Redesigning a minibinder against bacterial aspartate kinase, one step at a time

The target is aspartate kinase from Bacteria, an enzyme that opens the pathway to several amino acids, and the binder is an 89-residue minibinder. Everything reported here, structures and outcomes alike, was computed by models; nothing was measured at the bench.

Target sequence: MNKIFEDIELRTDLVKVTMKSVPDKPGTASLIFSSLGEAGFNVETIAQTSTTREHCDIAFTVKADEIEKVLAHLKEKLTAIKAADILVDRNVAMISIFGKELAHTPGIAGKVFSILAKRGINIEMISASLTVLSCLVPKDRAEDAVRAIKTEIESI
Starting binder sequence: SLVEELAKRFNINASFAKFSSGGKEVPVSLRLESKDGKHKYVFTARFPAEELKKILNSGDAEKFAEFLLRQAESSSENREELEEFLRRS

Folding the sequences together gives this model.
């Protein structure tokens, strides 16, 4: 096994939480992130979409075994945000590609997206840092996604 | 500059939903975390999808972070929030 395949990780212990129709303001994501962090919850990713001119949806991932506490926290401490609904999606997994040599090889992001698209595997969220490229995908497609990525990257 | 100082002092993570087939801009959440983990901040800025794809695929993580911060600070509101965060941290 070369080092490239040892630098790909699959996490299946996450859920995606979506707060529907929250204020589309610069501070909303920061408020959610800070409040959860202060309560001791790790938010692995957070992303926003626009649904209207003044409102958006904000999605984030947390550990599945913390979800009931997270939901209670949102209902008790973040009522001022006035989300129209809070949705939980347990059918998510995160594929992470670690290390500058792999995660930021020129063209690697596009290659990963192409591999998953070829297999019909939806990418729900993308996260990138100095050393990690991550994709959130449906949990029931995650093992196929990892196999496809490993196979195609190895043939390079 | 504000961008150079932030990039020097903080680890930066960018998160976003999939590229919209009909949309030209993507909201991106930028997470800034001090190297010691004591100071964390998340804010959202909108980016042209084509430019985001291009810089992500370039393989230059440092230019990726710098691009995101420079685009974000083009809004005076975001710049003020980033300046306040830097002063507090």
């Amino acid at each position: 096994m070369n080092k490239i395949f040892e630098d790909i990780e699959l996490r299946t212990d996450l859920v995606k939480v979506t707060m529907k129709s929250v204020p589309d303001k610069p501070g909303t994501a920061s408020l959610i992130f800070s409040s959860l962090g202060e309560a001791g919850f790790n938010v692995e990713t957070i992303a926003q979409t626009s649904t209207t001119r003044e409102h958006c949806d904000i999605a984030f991932t947390v550990k599945a075994d913390e979800i009931e506490k997270v939901l209670a926290h949102l209902k008790e401490k973040l009522t001022a945000i006035k989300a129209a609904d809070i949705l939980v999606d347990r059918n998510v997994a995160m594929i992470s590609i670690f290390g500058k040599e792999l995660a930021h090889t020129p063209g690697i992001a596009g290659k990963v997206f192409s591999i998953l698209a070829k297999r019909g595997i939806n990418i729900e969220m993308i996260s990138a840092s100095l050393t990690v490229l991550s994709c959130l995908v449906p949990k029931d497609r995650a093992e196929d996604a990892v196999r496809a990525i490993k196979t195609e990257i190895e043939s390079i | 500059s504000l961008v150079e100082e932030l990039a020097k002092r903080f680890n930066i993570n960018a998160s976003f939903a999939k590229f919209s087939s009909g949309g030209k801009e993507v909201p991106v959440s930028l997470r800034l975390e001090s190297k010691d983990g004591k100071h964390k901040y998340v804010f959202t800025a909108r980016f042209p999808a084509e430019e985001l794809k291009k810089i992500l695929n370039s393989g230059d993580a440092e230019k990726f972070a710098e691009f995101l911060l420079r685009q974000a600070e083009s809004s005076s509101e975001n710049r003020e929030e980033l300046e306040e965060f830097l002063r507090r941290s």

In the modelled starting complex, the binder's first strand ran beside target residues Ile126 to Ser127 and on to Ala128, with backbone hydrogen bonds from Ala14 and Phe16. Its second and third strands covered target Phe33 and Gln48. Helices 2 and 3 sat over the stretch from target His104 to Phe113 and near Leu130. Each step below was compared with the current lead, which at first was this design.

1. The first step joined K8R, D60S and A61L. The set was superior by the score and became the current lead. Residue 8, on helix 1, touched nothing steadily before or after. In the loop before helix 3, Asp60 had only grazed target His104; Ser60 packed against it and its side chain hydrogen-bonded to the backbone of Ala103. On helix 3, Ala61 had touched His104 and Leu130, while Leu61 reached Leu102, Ile108 and Leu130. A plausible reason is that a larger nonpolar side chain suits those nonpolar neighbors, though the three changes were not separated.

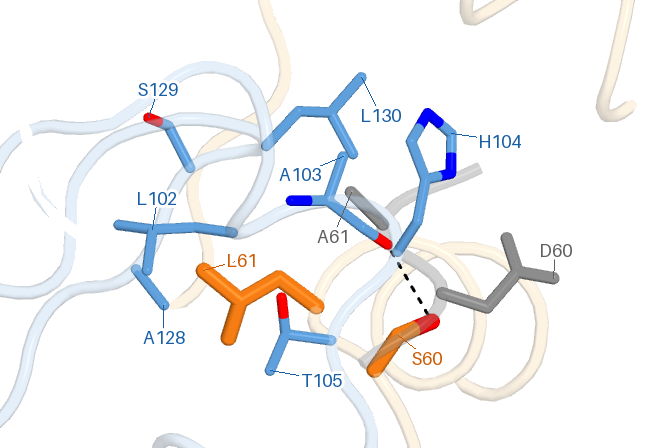
Close-up of A61L and D60S near target residues Leu102, Ala103, His104 and Leu130, with the old side chains gray, the new ones orange and the target blue. In every panel, a dashed line is a polar contact in that particular model; the description keeps to bonds found in a majority of the models.

2. Next came Y41F on strand 3 and E77F on helix 4. The pair was neutral by the score, so the lead stayed. Tyr41 had only brushed target Ser30, and Phe41 made no steady contact. Glu77 had packed against Pro26; Phe77 did not. Perhaps these edge contacts contributed little to begin with.

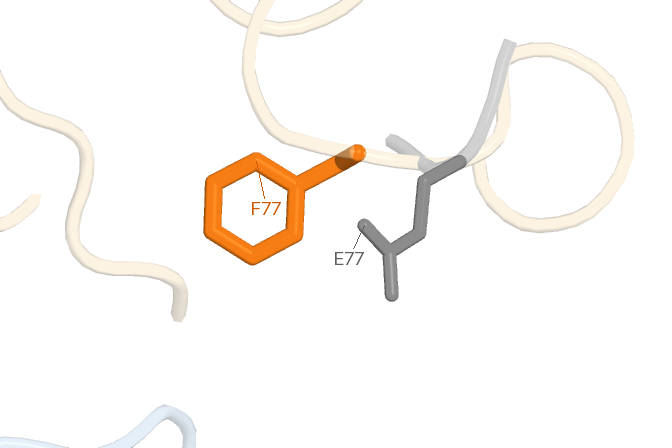
Close-up of E77F, with the old binder laid onto the new pose and no target residue close enough to be drawn.

3. This step paired A14D on strand 1 with L56Y on helix 2. It was predicted to destabilize the complex strongly, and the lead was kept. Yet Asp14 held the backbone hydrogen bond with target Ala128, and Tyr56 still packed on Ala109 and Phe113 and kept its backbone bond with Gly110. The contacts therefore don't explain the size of the loss, and the step can't say which substitution caused it.

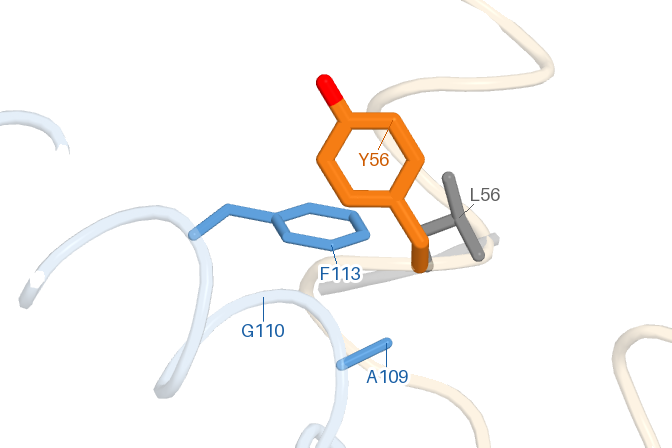
Close-up of L56Y beside target residues Ala109, Gly110 and Phe113.

4. Step four combined L56Q with two helix 4 substitutions, E77D and E81R. Together they were computed to be unfavorable, and the lead stood. Gln56 kept the backbone bond with Gly110 and the packing on Phe113, but lost Ala109. Asp77 no longer touched Pro26, and residue 81 stayed marginal beside Pro26 and Gly27. Polar glutamine may suit the nonpolar surface less well than leucine, but the set was only tested whole.

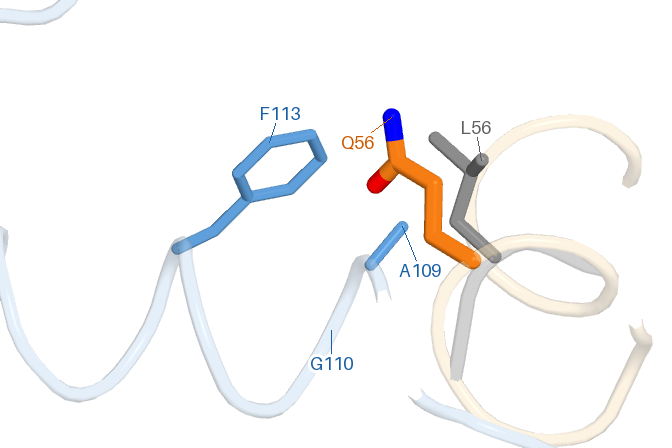
Close-up of L56Q beside target residues Ala109, Gly110 and Phe113.

5. A17P on strand 1 was tried with S58G at the end of helix 2. By the score this was a tie, and the lead did not change. Pro17 packed on target Thr49 just as Ala17 had. Residue 58 made only slight contact near Pro106 either way. Leu61 lost its touch on Ile108, with no visible penalty. The likely reason for the tie is that the main contact at 17 survived.

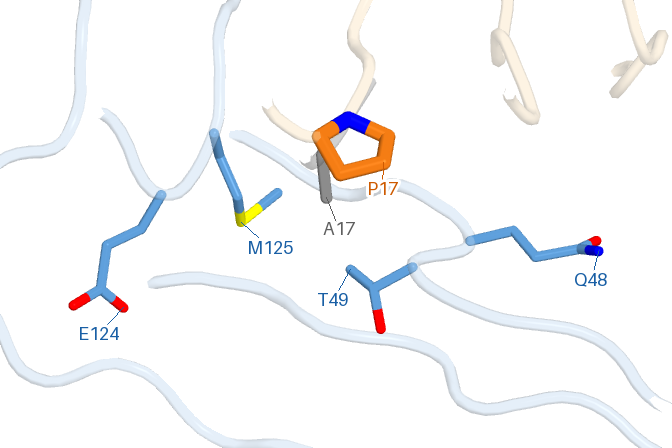
Close-up of A17P near target residues Gln48, Thr49, Glu124 and Met125.

6. Here S15D on strand 1 met S60I in the loop before helix 3. The pair was far inferior by the score and was dropped. Ser15 had hydrogen-bonded to target Ser127, and the Ser60 side chain to the backbone of Ala103. The variant's modelled pose was too uncertain to read new contacts from. One inference is that isoleucine, having no polar group in its side chain, could not replace serine's hydrogen bond; how much Asp15 mattered is unknown.

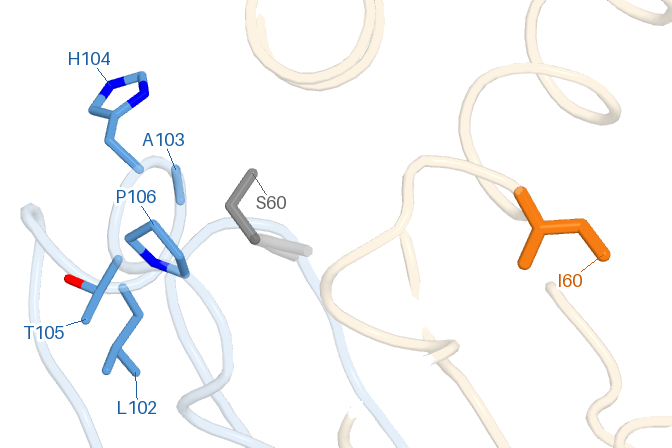
Close-up of S60I, laid onto the earlier design's pose, near target residues Ala103, His104 and Thr105.

7. K18Y, in the loop after strand 1, was joined by S29H on strand 2. The pair was predicted to stabilize the complex and became the current lead. Lys18 had offered a backbone hydrogen bond to target Glu124; Tyr18 packed on Ile126 instead. Ser29 had been marginal, whereas His29 packed on Ala47 and its side chain hydrogen-bonded to the backbone of Gln48. Elsewhere, Leu61 lost Ile108 and Glu77 lost Pro26, while Val3 gained Leu130. Larger, ring-bearing side chains probably cover more of the target here, though the gain belongs to the pair.

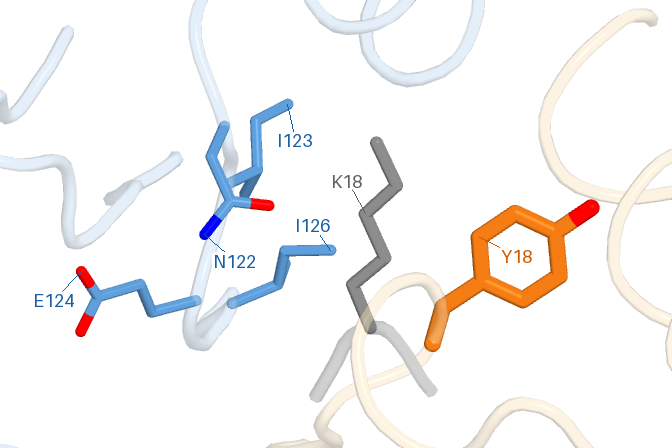
Close-up of K18Y near target residues Asn122, Ile123, Glu124 and Ile126.

8. The next pair was P27V on strand 2 and A65L on helix 3. It was computed to be favorable and was carried forward as the current lead. Val27 packed on target Gln48, as Pro27 had. Ala65 had barely reached Leu130, but Leu65 packed on both Ser129 and Leu130. Glu4 also gained a hydrogen bond to His104. The added nonpolar bulk at 65 is a reasonable explanation, not an isolated one.

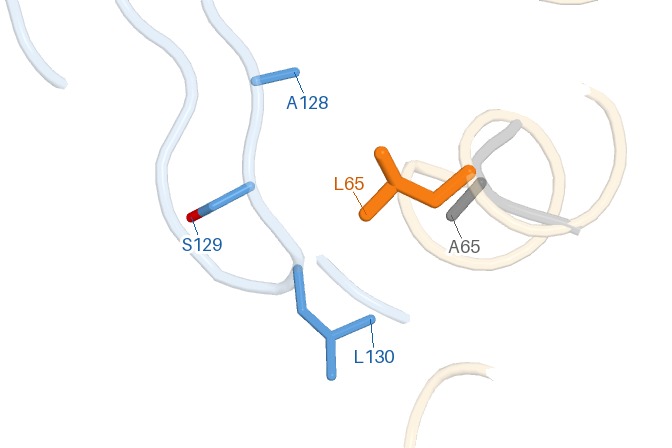
Close-up of A65L near target residues Ala128, Ser129 and Leu130.

9. S58E on helix 2 and K63E on helix 3 were then tried together. The outcome was level with the lead, which remained. Residue 58 still only skirted target Pro106 and Gly107, and residue 63 touched nothing steadily before or after. Val3 gained Leu130 as Leu61 lost it. With so little contact at either site, changing the charge presumably had little to act on.

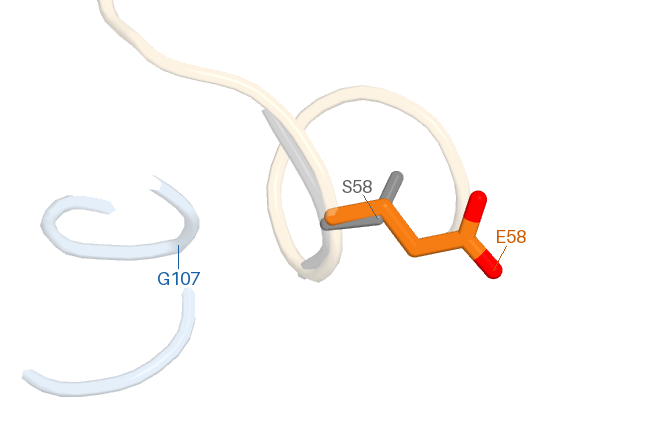
Close-up of S58E near target residue Gly107.

10. I12V on strand 1 came with Q71Y on helix 3. The pair was predicted to destabilize the complex severely, and the lead was retained. Ile12 had lightly touched target Ala128, Ser129 and Leu130, and Gln71 had no steady contact. No trustworthy pose emerged for the variant, so the contacts offer no explanation.

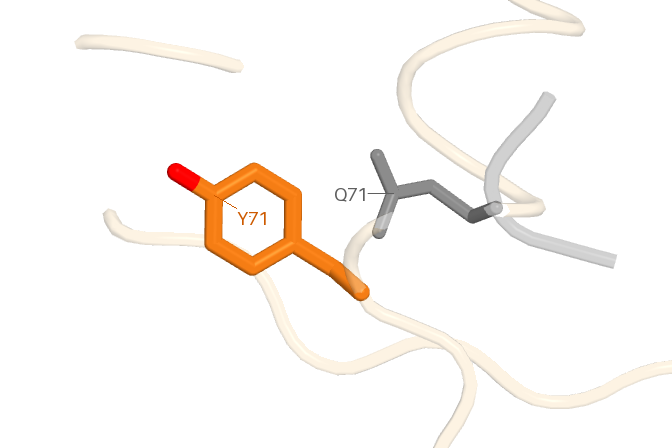
Close-up of Q71Y, laid onto the earlier design's pose, with no target residue close enough to be drawn.

11. S58E returned, this time with E62R on helix 3. The score did not separate the pair from the lead, which stayed. Glu62 had a backbone hydrogen bond with target Ala103, a side-chain one to His104, and packing on Leu130. Arg62 lost only the His104 bond and added packing on Ala103. The retained contacts may have offset that loss. Residue 58 was still marginal.

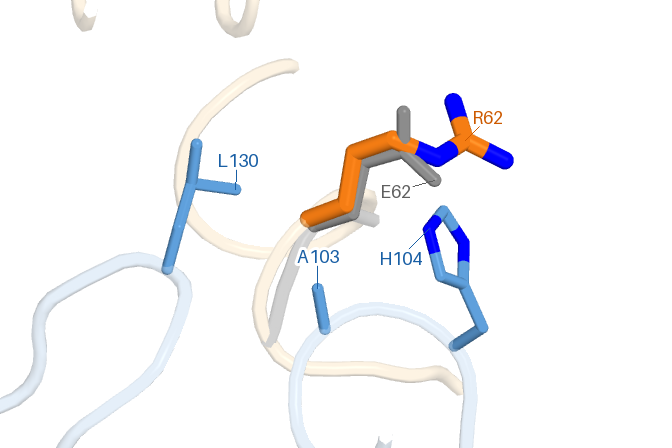
Close-up of E62R near target residues Ala103, His104 and Leu130.

12. This step took E4A on helix 1 and N13E on strand 1. It was neutral by the score, and the lead held. Ala4 lost the hydrogen bond to target His104, while Glu13 kept the one to Ser127 and packed on it too. Small gains by Val3 and His29 accompanied the loss of Leu61's contact with Leu130. The likely reading is that the His104 bond from residue 4 was dispensable.

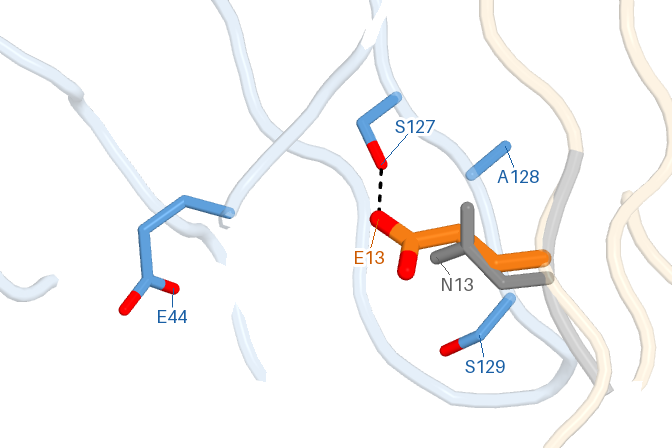
Close-up of N13E near target residues Glu44, Ser127, Ala128 and Ser129.

13. N13D on strand 1 was paired with V27F on strand 2. The result was no better and no worse, so the lead was unchanged. Asp13 gave up the hydrogen bond to target Ser127 and packed on Ser129. Phe27 spread from Gln48 to Thr49 and Ser50, and Arg31 gained a side-chain hydrogen bond to the backbone of Val43. Why these extra contacts brought no predicted gain isn't clear from the model.

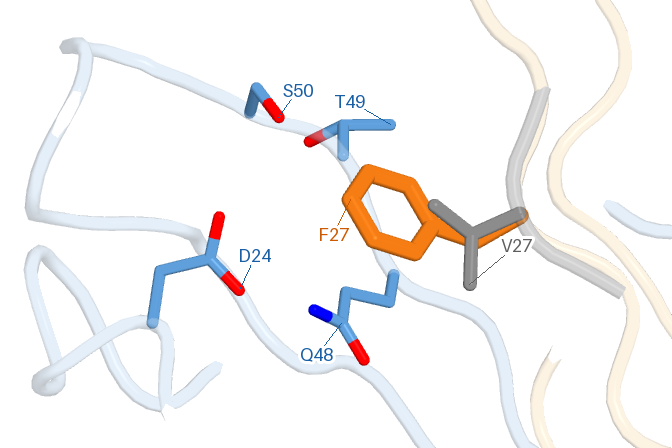
Close-up of V27F near target residues Asp24, Gln48, Thr49 and Ser50.

14. I12V reappeared, now with N57G on helix 2 and E62R on helix 3. The trio matched the lead without replacing it. Val12 still lightly touched target Ala128 and Ser129, residue 57 stayed marginal by Gly107 and Gly110, and Arg62 kept Ala103 and Leu130 but not the His104 bond. Valine is close to isoleucine in character, which may be why it was tolerated here. The severe loss in step 10 thus can't be pinned on I12V by itself.

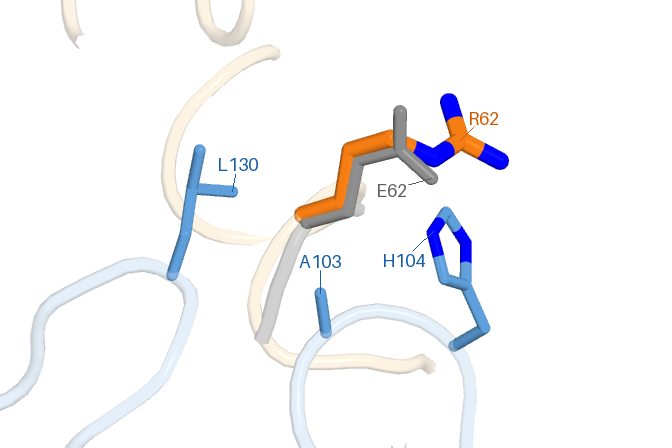
Close-up of E62R near target residues Ala103, His104 and Leu130.

15. L32V on strand 2, S58E on helix 2 and S76P on helix 4 went in together. Again the score showed no real difference, and the lead continued. Residues 32 and 76 had no steady target contact before or after, and Glu58 stayed at the margin near Pro106 and Gly107. Sites this far from firm contact probably have little direct say in binding.

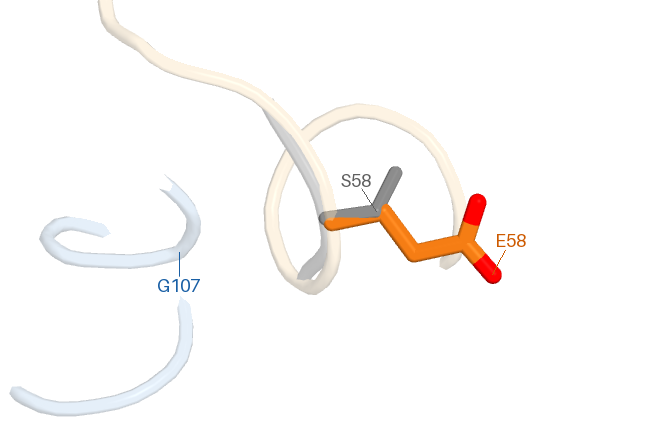
Close-up of S58E near target residue Gly107.

16. I12K on strand 1, L56Y on helix 2 and L61I on helix 3 formed the next set. It was computed to be highly unfavorable, and the lead was kept. The binder shifted on the target. Lys12 lost its light contacts, Tyr56 traded Ala109 for Gly110 and Phe113, and Ile61 left Leu102, Ile108, Leu130 and Leu133 for Ala103 and Ala128. Ala14 lost its backbone bond with Ala128. A charged lysine near nonpolar Leu130 may have contributed, but the three substitutions can't be told apart.

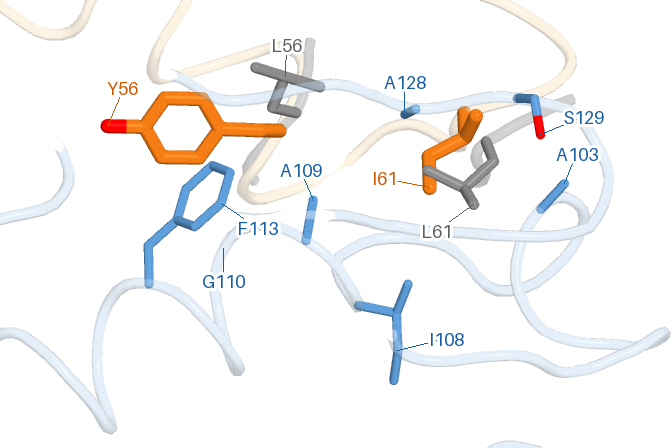
Close-up of L61I and L56Y near target residues Ala103, Ile108, Ala109, Phe113 and Ala128.

17. E4S on helix 1 was combined with S58I on helix 2. The pair was on par with the lead, which was not replaced. Ser4 lost the hydrogen bond to target His104, and Ile58 still only grazed Pro106 and Gly107. New hydrogen bonds ran from His29 to Gln48 and from Arg46 to Ser50. These may have balanced the loss at residue 4.

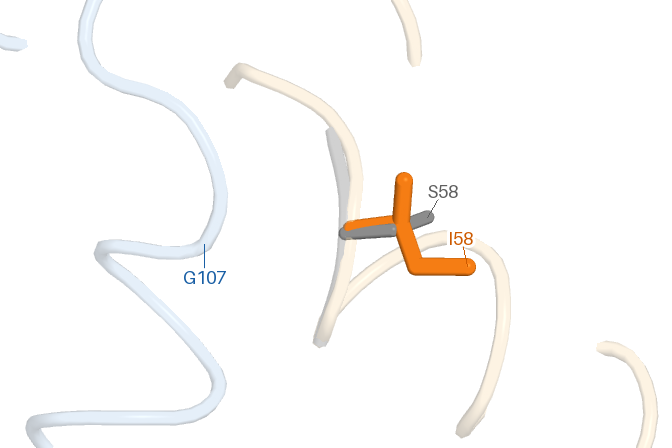
Close-up of S58I near target residue Gly107.

The best design overall was therefore the lead from step 8, carrying K8R, K18Y, P27V, S29H, D60S, A61L and A65L. It was far superior to the starting design by the score.

Final binder sequence: SLVEELARRFNINASFAYFSSGGKEVVVHLRLESKDGKHKYVFTARFPAEELKKILNSGSLEKFLEFLLRQAESSSENREELEEFLRRS

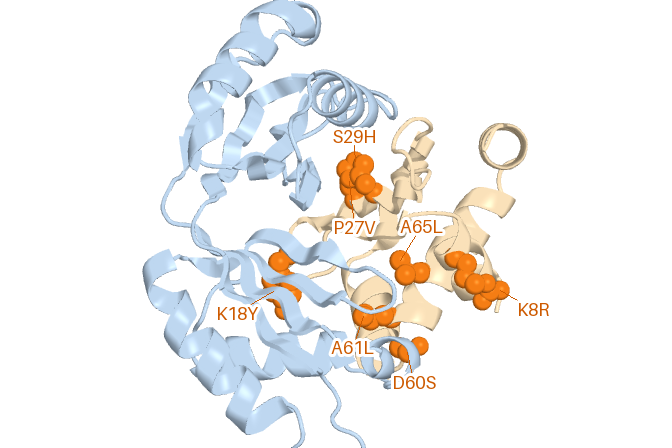
The whole final complex, with the target pale blue, the binder pale orange and the side chains that differ from the start shown as orange spheres.

What does this target want from a binder? The predictions favor leucines over its nonpolar patch: Leu61 against Leu102, Ile108, Leu130 and Leu133, Leu65 against Leu130, and Leu56 against Ala109. Both replacements tried at 56, glutamine and tyrosine, appeared only in losing sets, so leucine is the safer choice, though never proven alone. At 60, a small polar serine can reach the backbone of Ala103; isoleucine there belonged to a failed pair. Tyr18 suits the nonpolar surface of Phe113, Ile123 and Ile126, and His29 suits Ala47. Strand 1 should keep its backbone pairing with Ile126 and Ala128. Be wary of charge at 12, 14 and 15, since each charged substitution there came in a heavily losing set, whereas 13 accepted acidic residues. Position 27 tolerated valine or phenylalanine, and 62 glutamate or arginine. Position 58 took glycine, glutamate or isoleucine without predicted gain, so effort is better spent where the binder makes firm contact.